The target surface in question belongs to a DUF4826 domain-containing protein and is made of helices, strands and nearby loops, with aromatic, aliphatic and charged side chains close together. The binder is a helical minibinder of 64 residues. All structures and binding outcomes here come from computation, and none has been measured.

Target sequence: MEWDDSADFTWCEQQFIAIQSYVEAQQIPHGLICDWPEWYTAPYVGLWVVEDPQDPGYAGHWILAGDSTGTQPQPVPFDHLPAEDLTEPRDAMAAFAKRWAALAAKASKGEAWQGSPVLAGDAATQAKQLARQAQLLAMWANDEELWAED

Starting binder sequence: NEDIDEEAEEILEDIIEAAEEMIEFKEESRDDDSVSSSVRRKKLIEMRLKLFDYIEELKDLLKQ

Here is the predicted structure of the unmutated complex.
Amino acid sequence: MEWDDSADFTWCEQQFIAIQSYVEAQQIPHGLICDWPEWYTAPYVGLWVVEDPQDPGYAGHWILAGDSTGTQPQPVPFDHLPAEDLTEPRDAMAAFAKRWAALAAKASKGEAWQGSPVLAGDAATQAKQLARQAQLLAMWANDEELWAED
Amino acid sequence: NEDIDEEAEEILEDIIEAAEEMIEFKEESRDDDSVSSSVRRKKLIEMRLKLFDYIEELKDLLKQ
């Protein structure tokens, strides 16, 4: 690995710190919190893994690490999902998009969700924001060229 | 409604232009070894966000 852009390295370090706080705040069961993302595009979003607390070396959860600074025009919130059958970061991105679409649909009917993702505003604003973010994640997950390896 | 139609047409033209720019960039950069995968990905993300913003603007207009 070679860092061609020191800003990306700095961003990934900032996100790792934010992920540690997020995992603690959300009480996510975990072993090792991997310090490097499986996939990222600074400064917008990254996908990290935390290990299963009972199976070292095996993924327990995916962490979607979005805006940690509050300065982005299209802020992606943090969220997490059990890793289970989500073996690639692209699969995880698609799963977050599907989860957020389902949560937004329930919220539009008055069924607020608990915990993550945490959004500002009243329930109607949160539902609209999450629906828009779900569409953004889906658009990224469906663009095959974003997932090509070096 | 004719004012909305005119504004919608302007946004649609912006969408088309943004999509054409993205397609052109994808084609020009696909086999260009001087552009790293991470730089290409970052640019594609930015172009996708631009397109997403225009589409959301159109959707908001049509809800009026």

Each mutant is made from the working design, the best so far, and compared with it. At the outset this is the starting binder, which the model cannot place on the target with confidence.

The replacement E56H exchanges an acid in the binder's second helix, with no known contacts, for histidine. Does this mutant lose affinity for the target?

Prediction: No, modelled affinity is about the same. The placement stays uncertain, and the replacement is not kept.

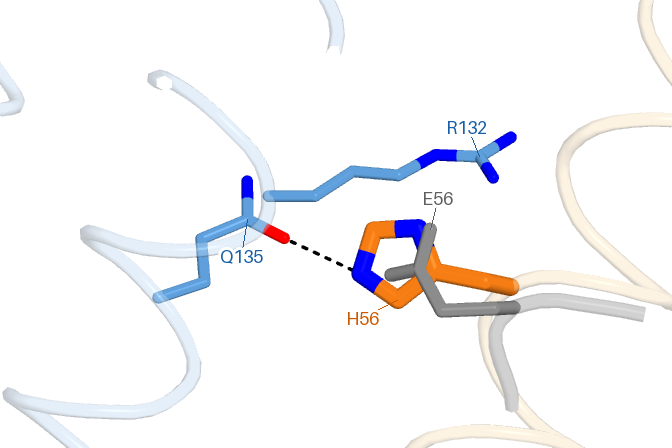
E56H near target Arg132 and Gln135, with the old side chain in gray, the new one in orange and target residues in blue. Here and below, any dashes link polar atoms that lie close in one sampled model; the text counts only contacts that most of the models share.

Binder Arg30 lies in the first helix and Arg41 in the second, neither with an established partner. What happens to affinity when R30M and R41Y are introduced together?

Prediction: Computed affinity falls. Losing positive charge may be unhelpful against an acidic target, but the mutant has no reliable placement, and the two effects cannot be separated.

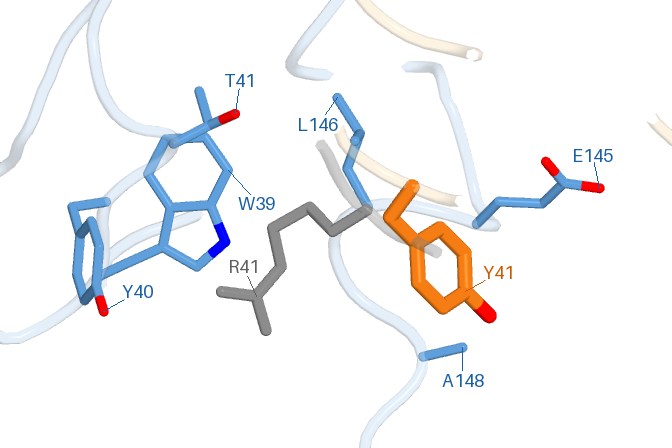
R41Y with target Trp39, Tyr40, Thr41, Glu145, Leu146 and Ala148.

I45V shortens a hydrophobic side chain in the binder's second helix, and E56R reverses a charge further along it. Neither original residue has contacts that can be trusted. Do these replacements make a better binder?

Prediction: No, expected binding is much the same. The binder still has no definite place on the target, and the starting sequence remains the working design.

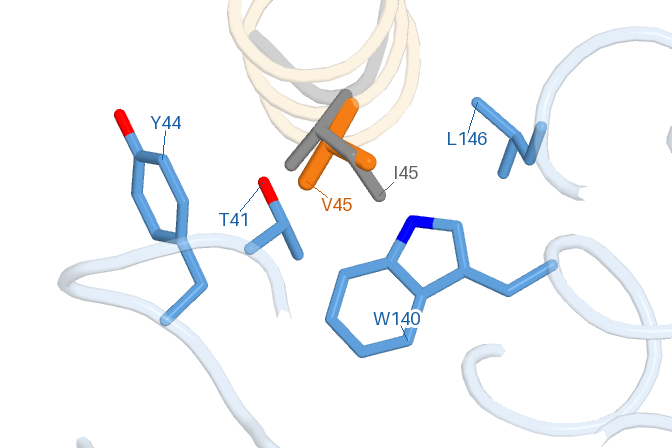
I45V with target Thr41, Tyr44, Trp140 and Leu146.

R40I and D60F trade charged residues of the binder's second helix, whose partners are undetermined, for hydrophobic ones. Is binding diminished in this mutant?

Prediction: Yes, modelled binding is diminished. No dependable arrangement emerges, so contacts cannot explain the decline, and the pair is dropped.

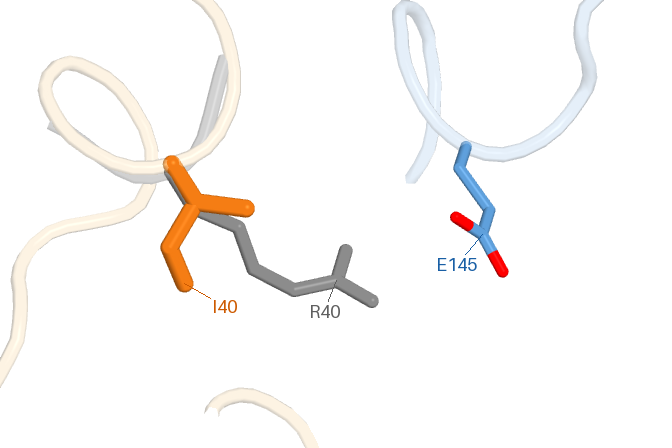
R40I beside target Glu145.

K42R and L49I are conservative replacements in the binder's second helix, again at positions without assigned contacts. Can they be regarded as beneficial for engagement of the target?

Prediction: Yes, the pair is computed to be beneficial, and the binder now takes a definite position. Its Arg42 rests against target Trp3 and forms a salt bridge with Asp8, while its Ile49 meets target Tyr44 and Trp140. Arginine's flat, charged tip suits a site with both a ring and an acid, and branched isoleucine may fit well against the aromatics. Either could be responsible, and both enter the working design.

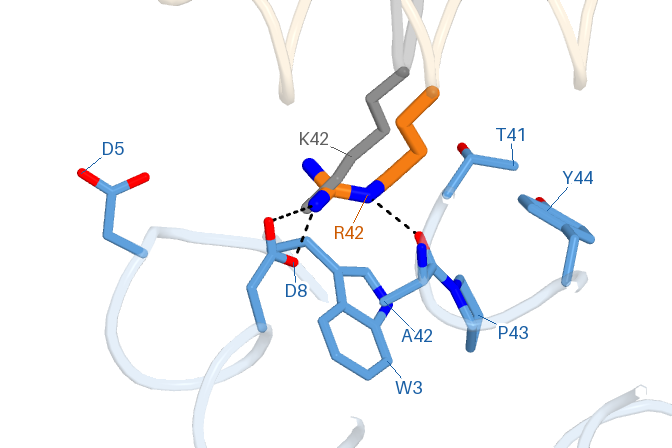
K42R among target Trp3, Asp5, Asp8, Thr41, Ala42, Pro43 and Tyr44.

Binder Glu46 lies against target Tyr44 and hydrogen-bonds to it. Should I expect E46R to leave binding intact, or change it?

Prediction: Change it for the worse, according to the model, which is no longer sure where the binder sits. Glutamate can accept a hydrogen bond from the tyrosine hydroxyl, a role that arginine's side chain probably cannot fill. Glu46 stays.

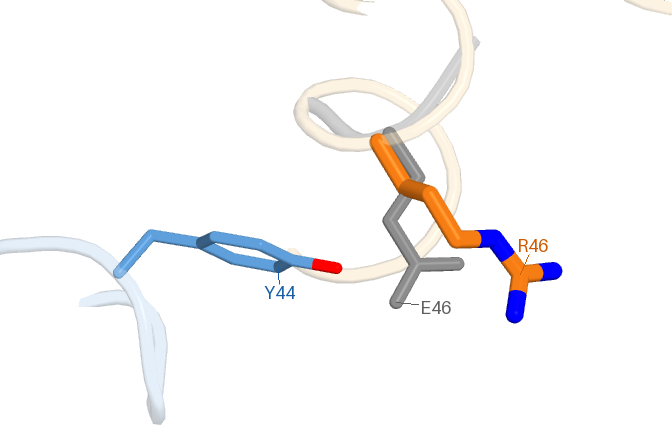
E46R beside target Tyr44.

Binder Arg40 forms a salt bridge with target Glu145. Binder Arg41 touches target Trp39 and Thr41 and hydrogen-bonds to the backbone of Tyr40 and Leu146. Does the mutant carrying R40K and R41F lose affinity?

Prediction: Yes, a great deal of predicted affinity is lost, along with any clear placement. Lysine preserves the charge at 40, whereas phenylalanine cannot donate hydrogen bonds to backbone carbonyls. That makes R41F the likelier cause, in keeping with the earlier mutant containing R41Y, though neither aromatic is tested alone.

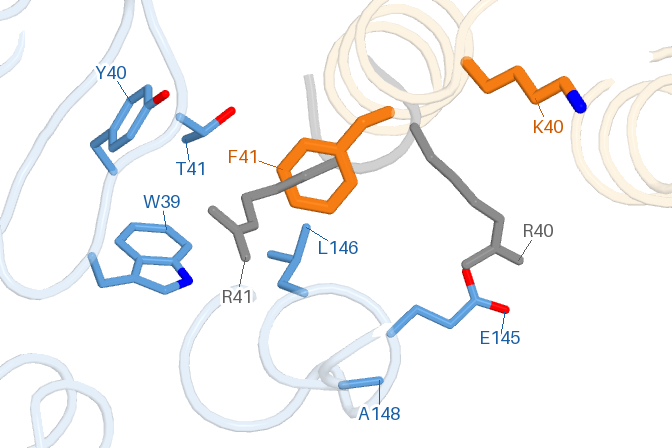
R40K and R41F with target Trp39, Tyr40, Thr41, Glu145, Leu146 and Ala148.

The working design still has Arg41, reaching target Trp39, Thr41 and the backbone of Tyr40 and Leu146. What happens to affinity when R41K is introduced by itself?

Prediction: Modelled affinity holds steady. Lysine retains these contacts except the bond to Leu146, and binder Ser37 lets go of target Asp150. A long, flexible, positive side chain appears to be enough here. With no gain, arginine is retained.

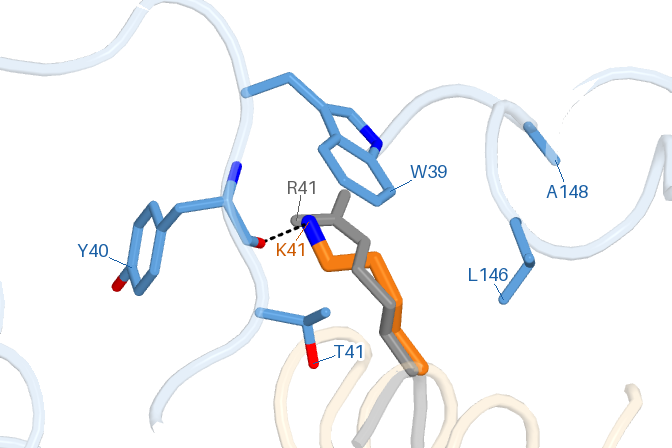
R41K with target Trp39, Tyr40, Thr41, Leu146 and Ala148.

Binder Arg42 leans on target Trp3 and pairs with Asp8. Does R42I make this a better binder?

Prediction: No, a worse one in the calculation, and its position becomes doubtful. Isoleucine is short and uncharged, so it cannot make the salt bridge. Since the starting lysine also came without a settled placement, arginine's shape may matter along with its charge.

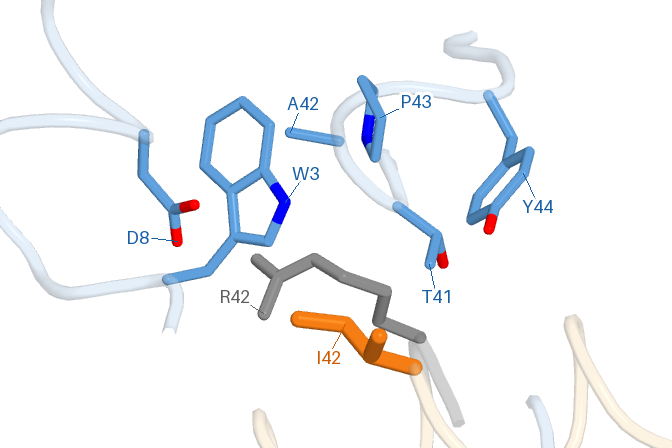
R42I among target Trp3, Asp8, Thr41, Ala42, Pro43 and Tyr44.

Ser36, in the loop between the binder's helices, makes no lasting contact with the target. Is binding diminished in the S36R mutant?

Prediction: No, computed binding is essentially unchanged. The arginine forms a salt bridge with target Asp5, while binder Ser37 no longer lies snugly against target Asp150. An exposed ion pair competes with water and may add little. The replacement is not adopted.

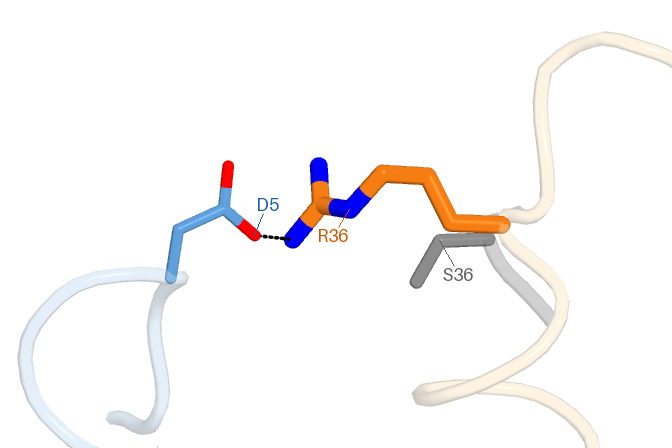
S36R beside target Asp5.

Ser37, at the start of the binder's second helix, touches target Asp150 and hydrogen-bonds to it. Can S37Q be regarded as beneficial?

Prediction: No, it is inconsequential in the model. Glutamine still touches Asp150 but directs its hydrogen bond to the backbone of target Ala148. One polar contact seems as good as another at this edge, and serine remains.

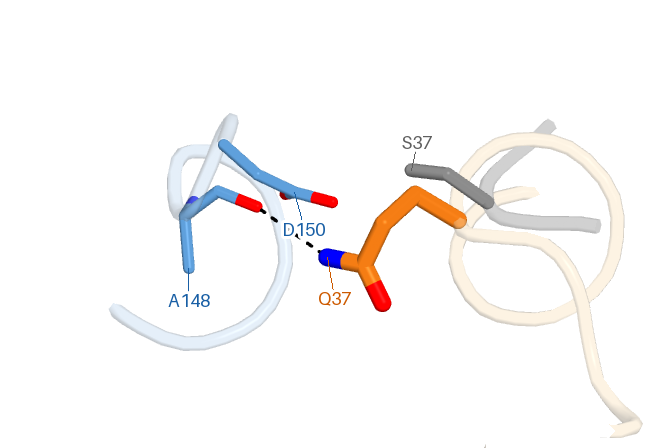
S37Q with target Ala148 and Asp150.

Binder Arg48 stretches across target Met139, Trp140 and Asp143, making a salt bridge with the aspartate. Should I expect R48Y to leave binding intact, or change it?

Prediction: Expect a large change for the better. Tyrosine covers the same residues and hydrogen-bonds to Asp143, although binder Phe52 loses touch with target Arg132. A rigid ring probably complements the methionine and tryptophan better than a flexible charged chain does, while the hydroxyl still satisfies the acid. R48Y joins the working design.

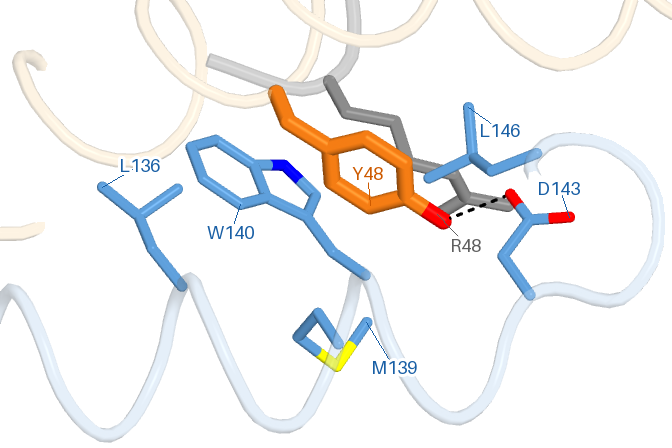
R48Y with target Leu136, Met139, Trp140, Asp143 and Leu146.

Binder Arg30 makes a salt bridge with target Glu145, and binder Phe52 sits against target Gln135, Leu136 and Met139. Does the mutant with R30K and F52N lose affinity?

Prediction: No, it gains predicted affinity. Lys30 has no persistent partner, but Asn52 hydrogen-bonds to target Gln135 and the backbone of Arg132 while staying against Leu136 and Met139. Elsewhere, binder Arg41 and Tyr48 gain close contact with target Leu146, and binder Ile45 with target Trp39. A small amide may suit this partly polar spot and let the helix settle closer, though neither replacement is isolated. Both are carried forward.

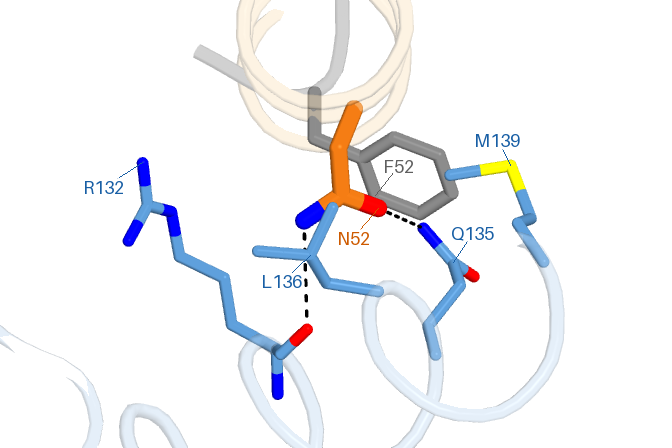
F52N with target Arg132, Gln135, Leu136 and Met139.

Binder Ser38 has no regular partner, whereas binder Ile45 nestles among target Trp39, Thr41, Tyr44, Trp140 and Leu146. What happens to affinity when S38K and I45V are introduced?

Prediction: Computed affinity stays level. Lys38 forms salt bridges with target Asp5 and Asp8 and a hydrogen bond to Tyr40. Val45 loses Trp39 but keeps the other neighbours, and its backbone hydrogen-bonds to Trp140. The effects may offset each other, or both may be small. The working design is unchanged.

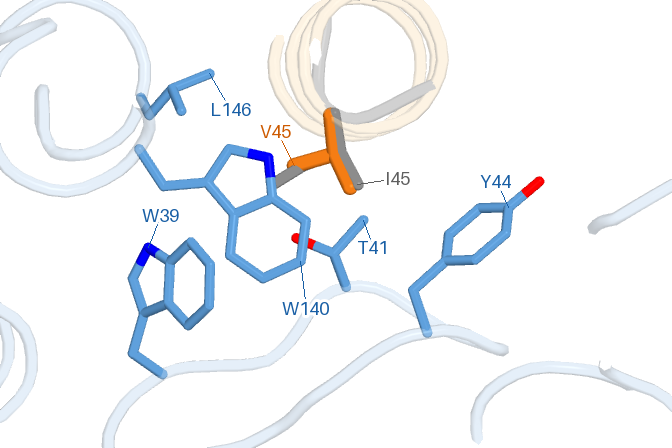
I45V with target Trp39, Thr41, Tyr44, Trp140 and Leu146.

Binder Ile45 occupies that largely hydrophobic pocket, and next to it Glu46 hydrogen-bonds to target Tyr44. Do I45N and E46I, which swap the polar and nonpolar character of these positions, make a better binder?

Prediction: No, a far worse one is predicted, with no trustworthy placement. Asparagine would bury a polar group among nonpolar ones, and isoleucine cannot bond to the tyrosine hydroxyl. Either could do harm, and the second explanation agrees with the result for E46R.

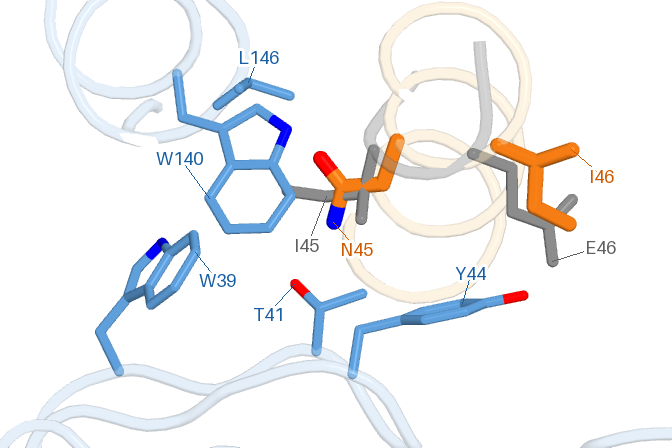
I45N and E46I laid onto the earlier design's pose, with target Trp39, Thr41, Tyr44, Trp140 and Leu146.

Binder Glu56 lies along target Arg132 and hydrogen-bonds to Gln135, while binder Ile45 remains in its pocket beside target Trp140. Is binding diminished when I45V is combined with E56G?

Prediction: No, modelled binding is about as strong as before. Valine again gives up Trp39 and makes a backbone hydrogen bond to Trp140, and the glycine backbone bonds to Arg132. The pocket seems to accept a slightly smaller hydrophobic residue, and the side chain at 56 appears dispensable, consistent with the earlier histidine and arginine mutants. Neither replacement is kept.

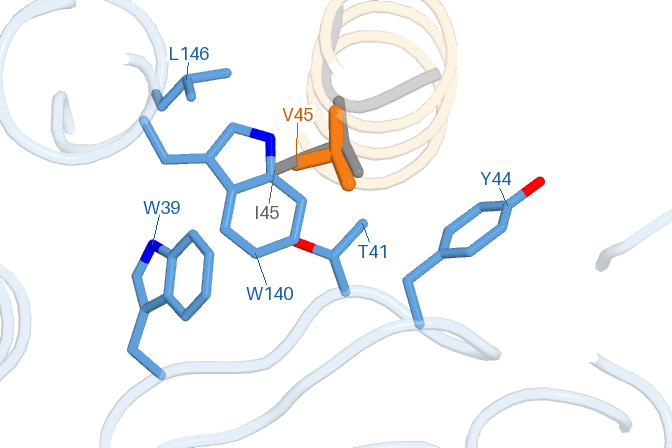
I45V amid target Trp39, Thr41, Tyr44, Trp140 and Leu146.

Binder Tyr48 covers target Met139, Trp140, Asp143 and Leu146 and hydrogen-bonds to the aspartate, while binder Leu51 only grazes Met139. Can Y48S with L51D be regarded as beneficial?

Prediction: No, the pair is computed to be detrimental. Ser48 offers only a hydrogen bond to Trp140, and Asp51 still just brushes Met139. Binder Arg41 loses its packing against target Leu146, and binder Ile45 against target Trp39. New contacts from binder Ser37 to target Asp150 and from binder Leu44 to target Glu145 do not compensate. Losing the ring is the likely cause, though the added acid may contribute.

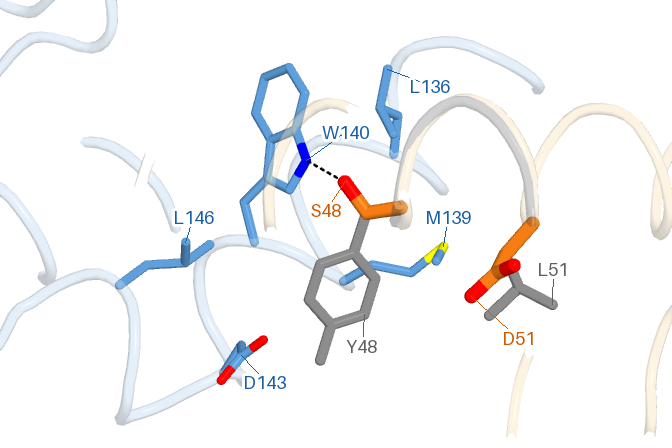
Y48S and L51D with target Leu136, Met139, Trp140, Asp143 and Leu146.

Lys26 reaches from the binder's first helix to form a salt bridge with target Asp143 and lie against Glu145. Should I expect K26A to leave binding intact, or change it?

Prediction: Expect a large change for the worse, with the binder's position no longer well defined. Alanine has neither the reach nor the charge to engage this acidic patch. Lysine may matter all the more because position 48 no longer supplies a positive partner for Asp143, and it stays.

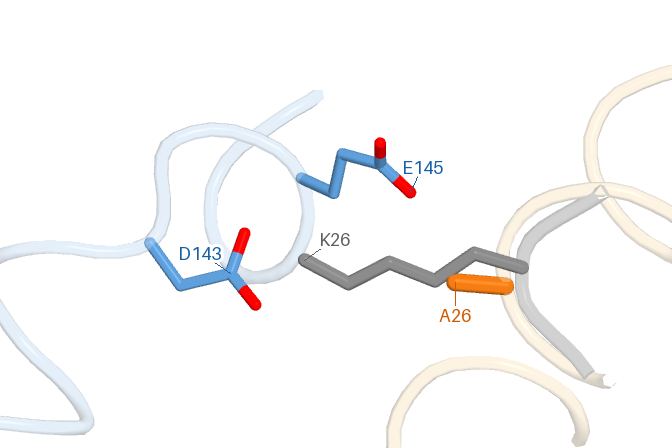
K26A laid onto the earlier design's pose, with target Asp143 and Glu145.

Val39, early in the binder's second helix, has no consistent contact with the target. Does the V39A mutant lose affinity?

Prediction: No, modelled affinity is preserved. Alanine is equally uninvolved, as might be expected for a position outside the interface, and the replacement is not taken up.

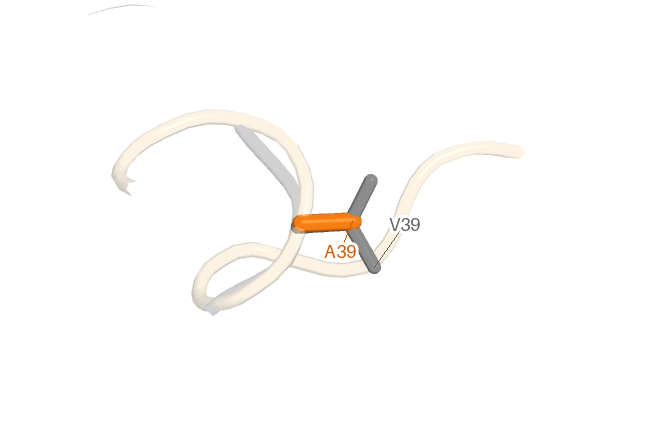
V39A, with no target residue close enough to be drawn.

The best design overall carries R30K, K42R, R48Y, L49I and F52N. It is predicted to bind far better than the starting sequence, through a confidently modelled interface.

Final binder sequence: NEDIDEEAEEILEDIIEAAEEMIEFKEESKDDDSVSSSVRRRKLIEMYIKLNDYIEELKDLLKQ

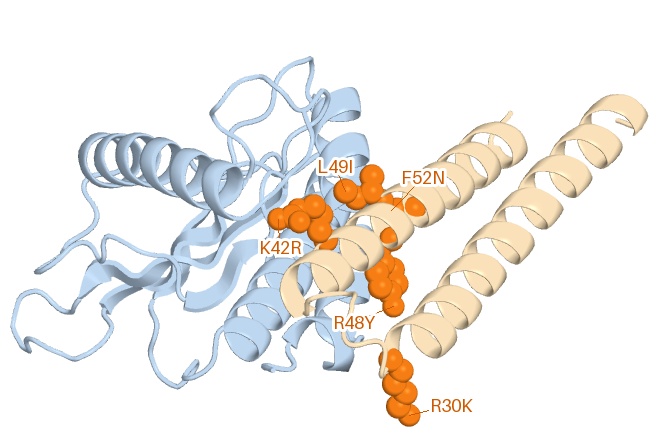
The whole final complex, with the target in pale blue, the binder in pale orange and the side chains that differ from the start as orange spheres.

What, then, does this target want from a binder? The predictions favor a helix that lays hydrophobic side chains over target Tyr44, Leu136, Met139, Trp140 and Leu146. On the binder, that means isoleucine or valine at 45, isoleucine at 49, and above all tyrosine at 48, whose hydroxyl also reaches target Asp143.

Around this core they favor well-placed charged and polar residues: Lys26 for target Asp143, Arg42 for target Trp3 and Asp8, arginine or lysine at 41 for the backbone of target Tyr40, and Glu46 for target Tyr44. Binder Arg40 pairs with target Glu145, and Asn52 bonds to target Gln135 and Arg132, though neither is tested alone. Binder positions 36, 37, 39 and 56 look tolerant, and extra salt bridges from 36 or 38 bring no evident gain.

The predictions argue against removing the positive charge at binder positions 26 or 42 and against reversing the charge at 46. With less certainty, since these come from paired replacements, they also discourage an aromatic ring at 41, a polar residue at 45 and a small one at 48.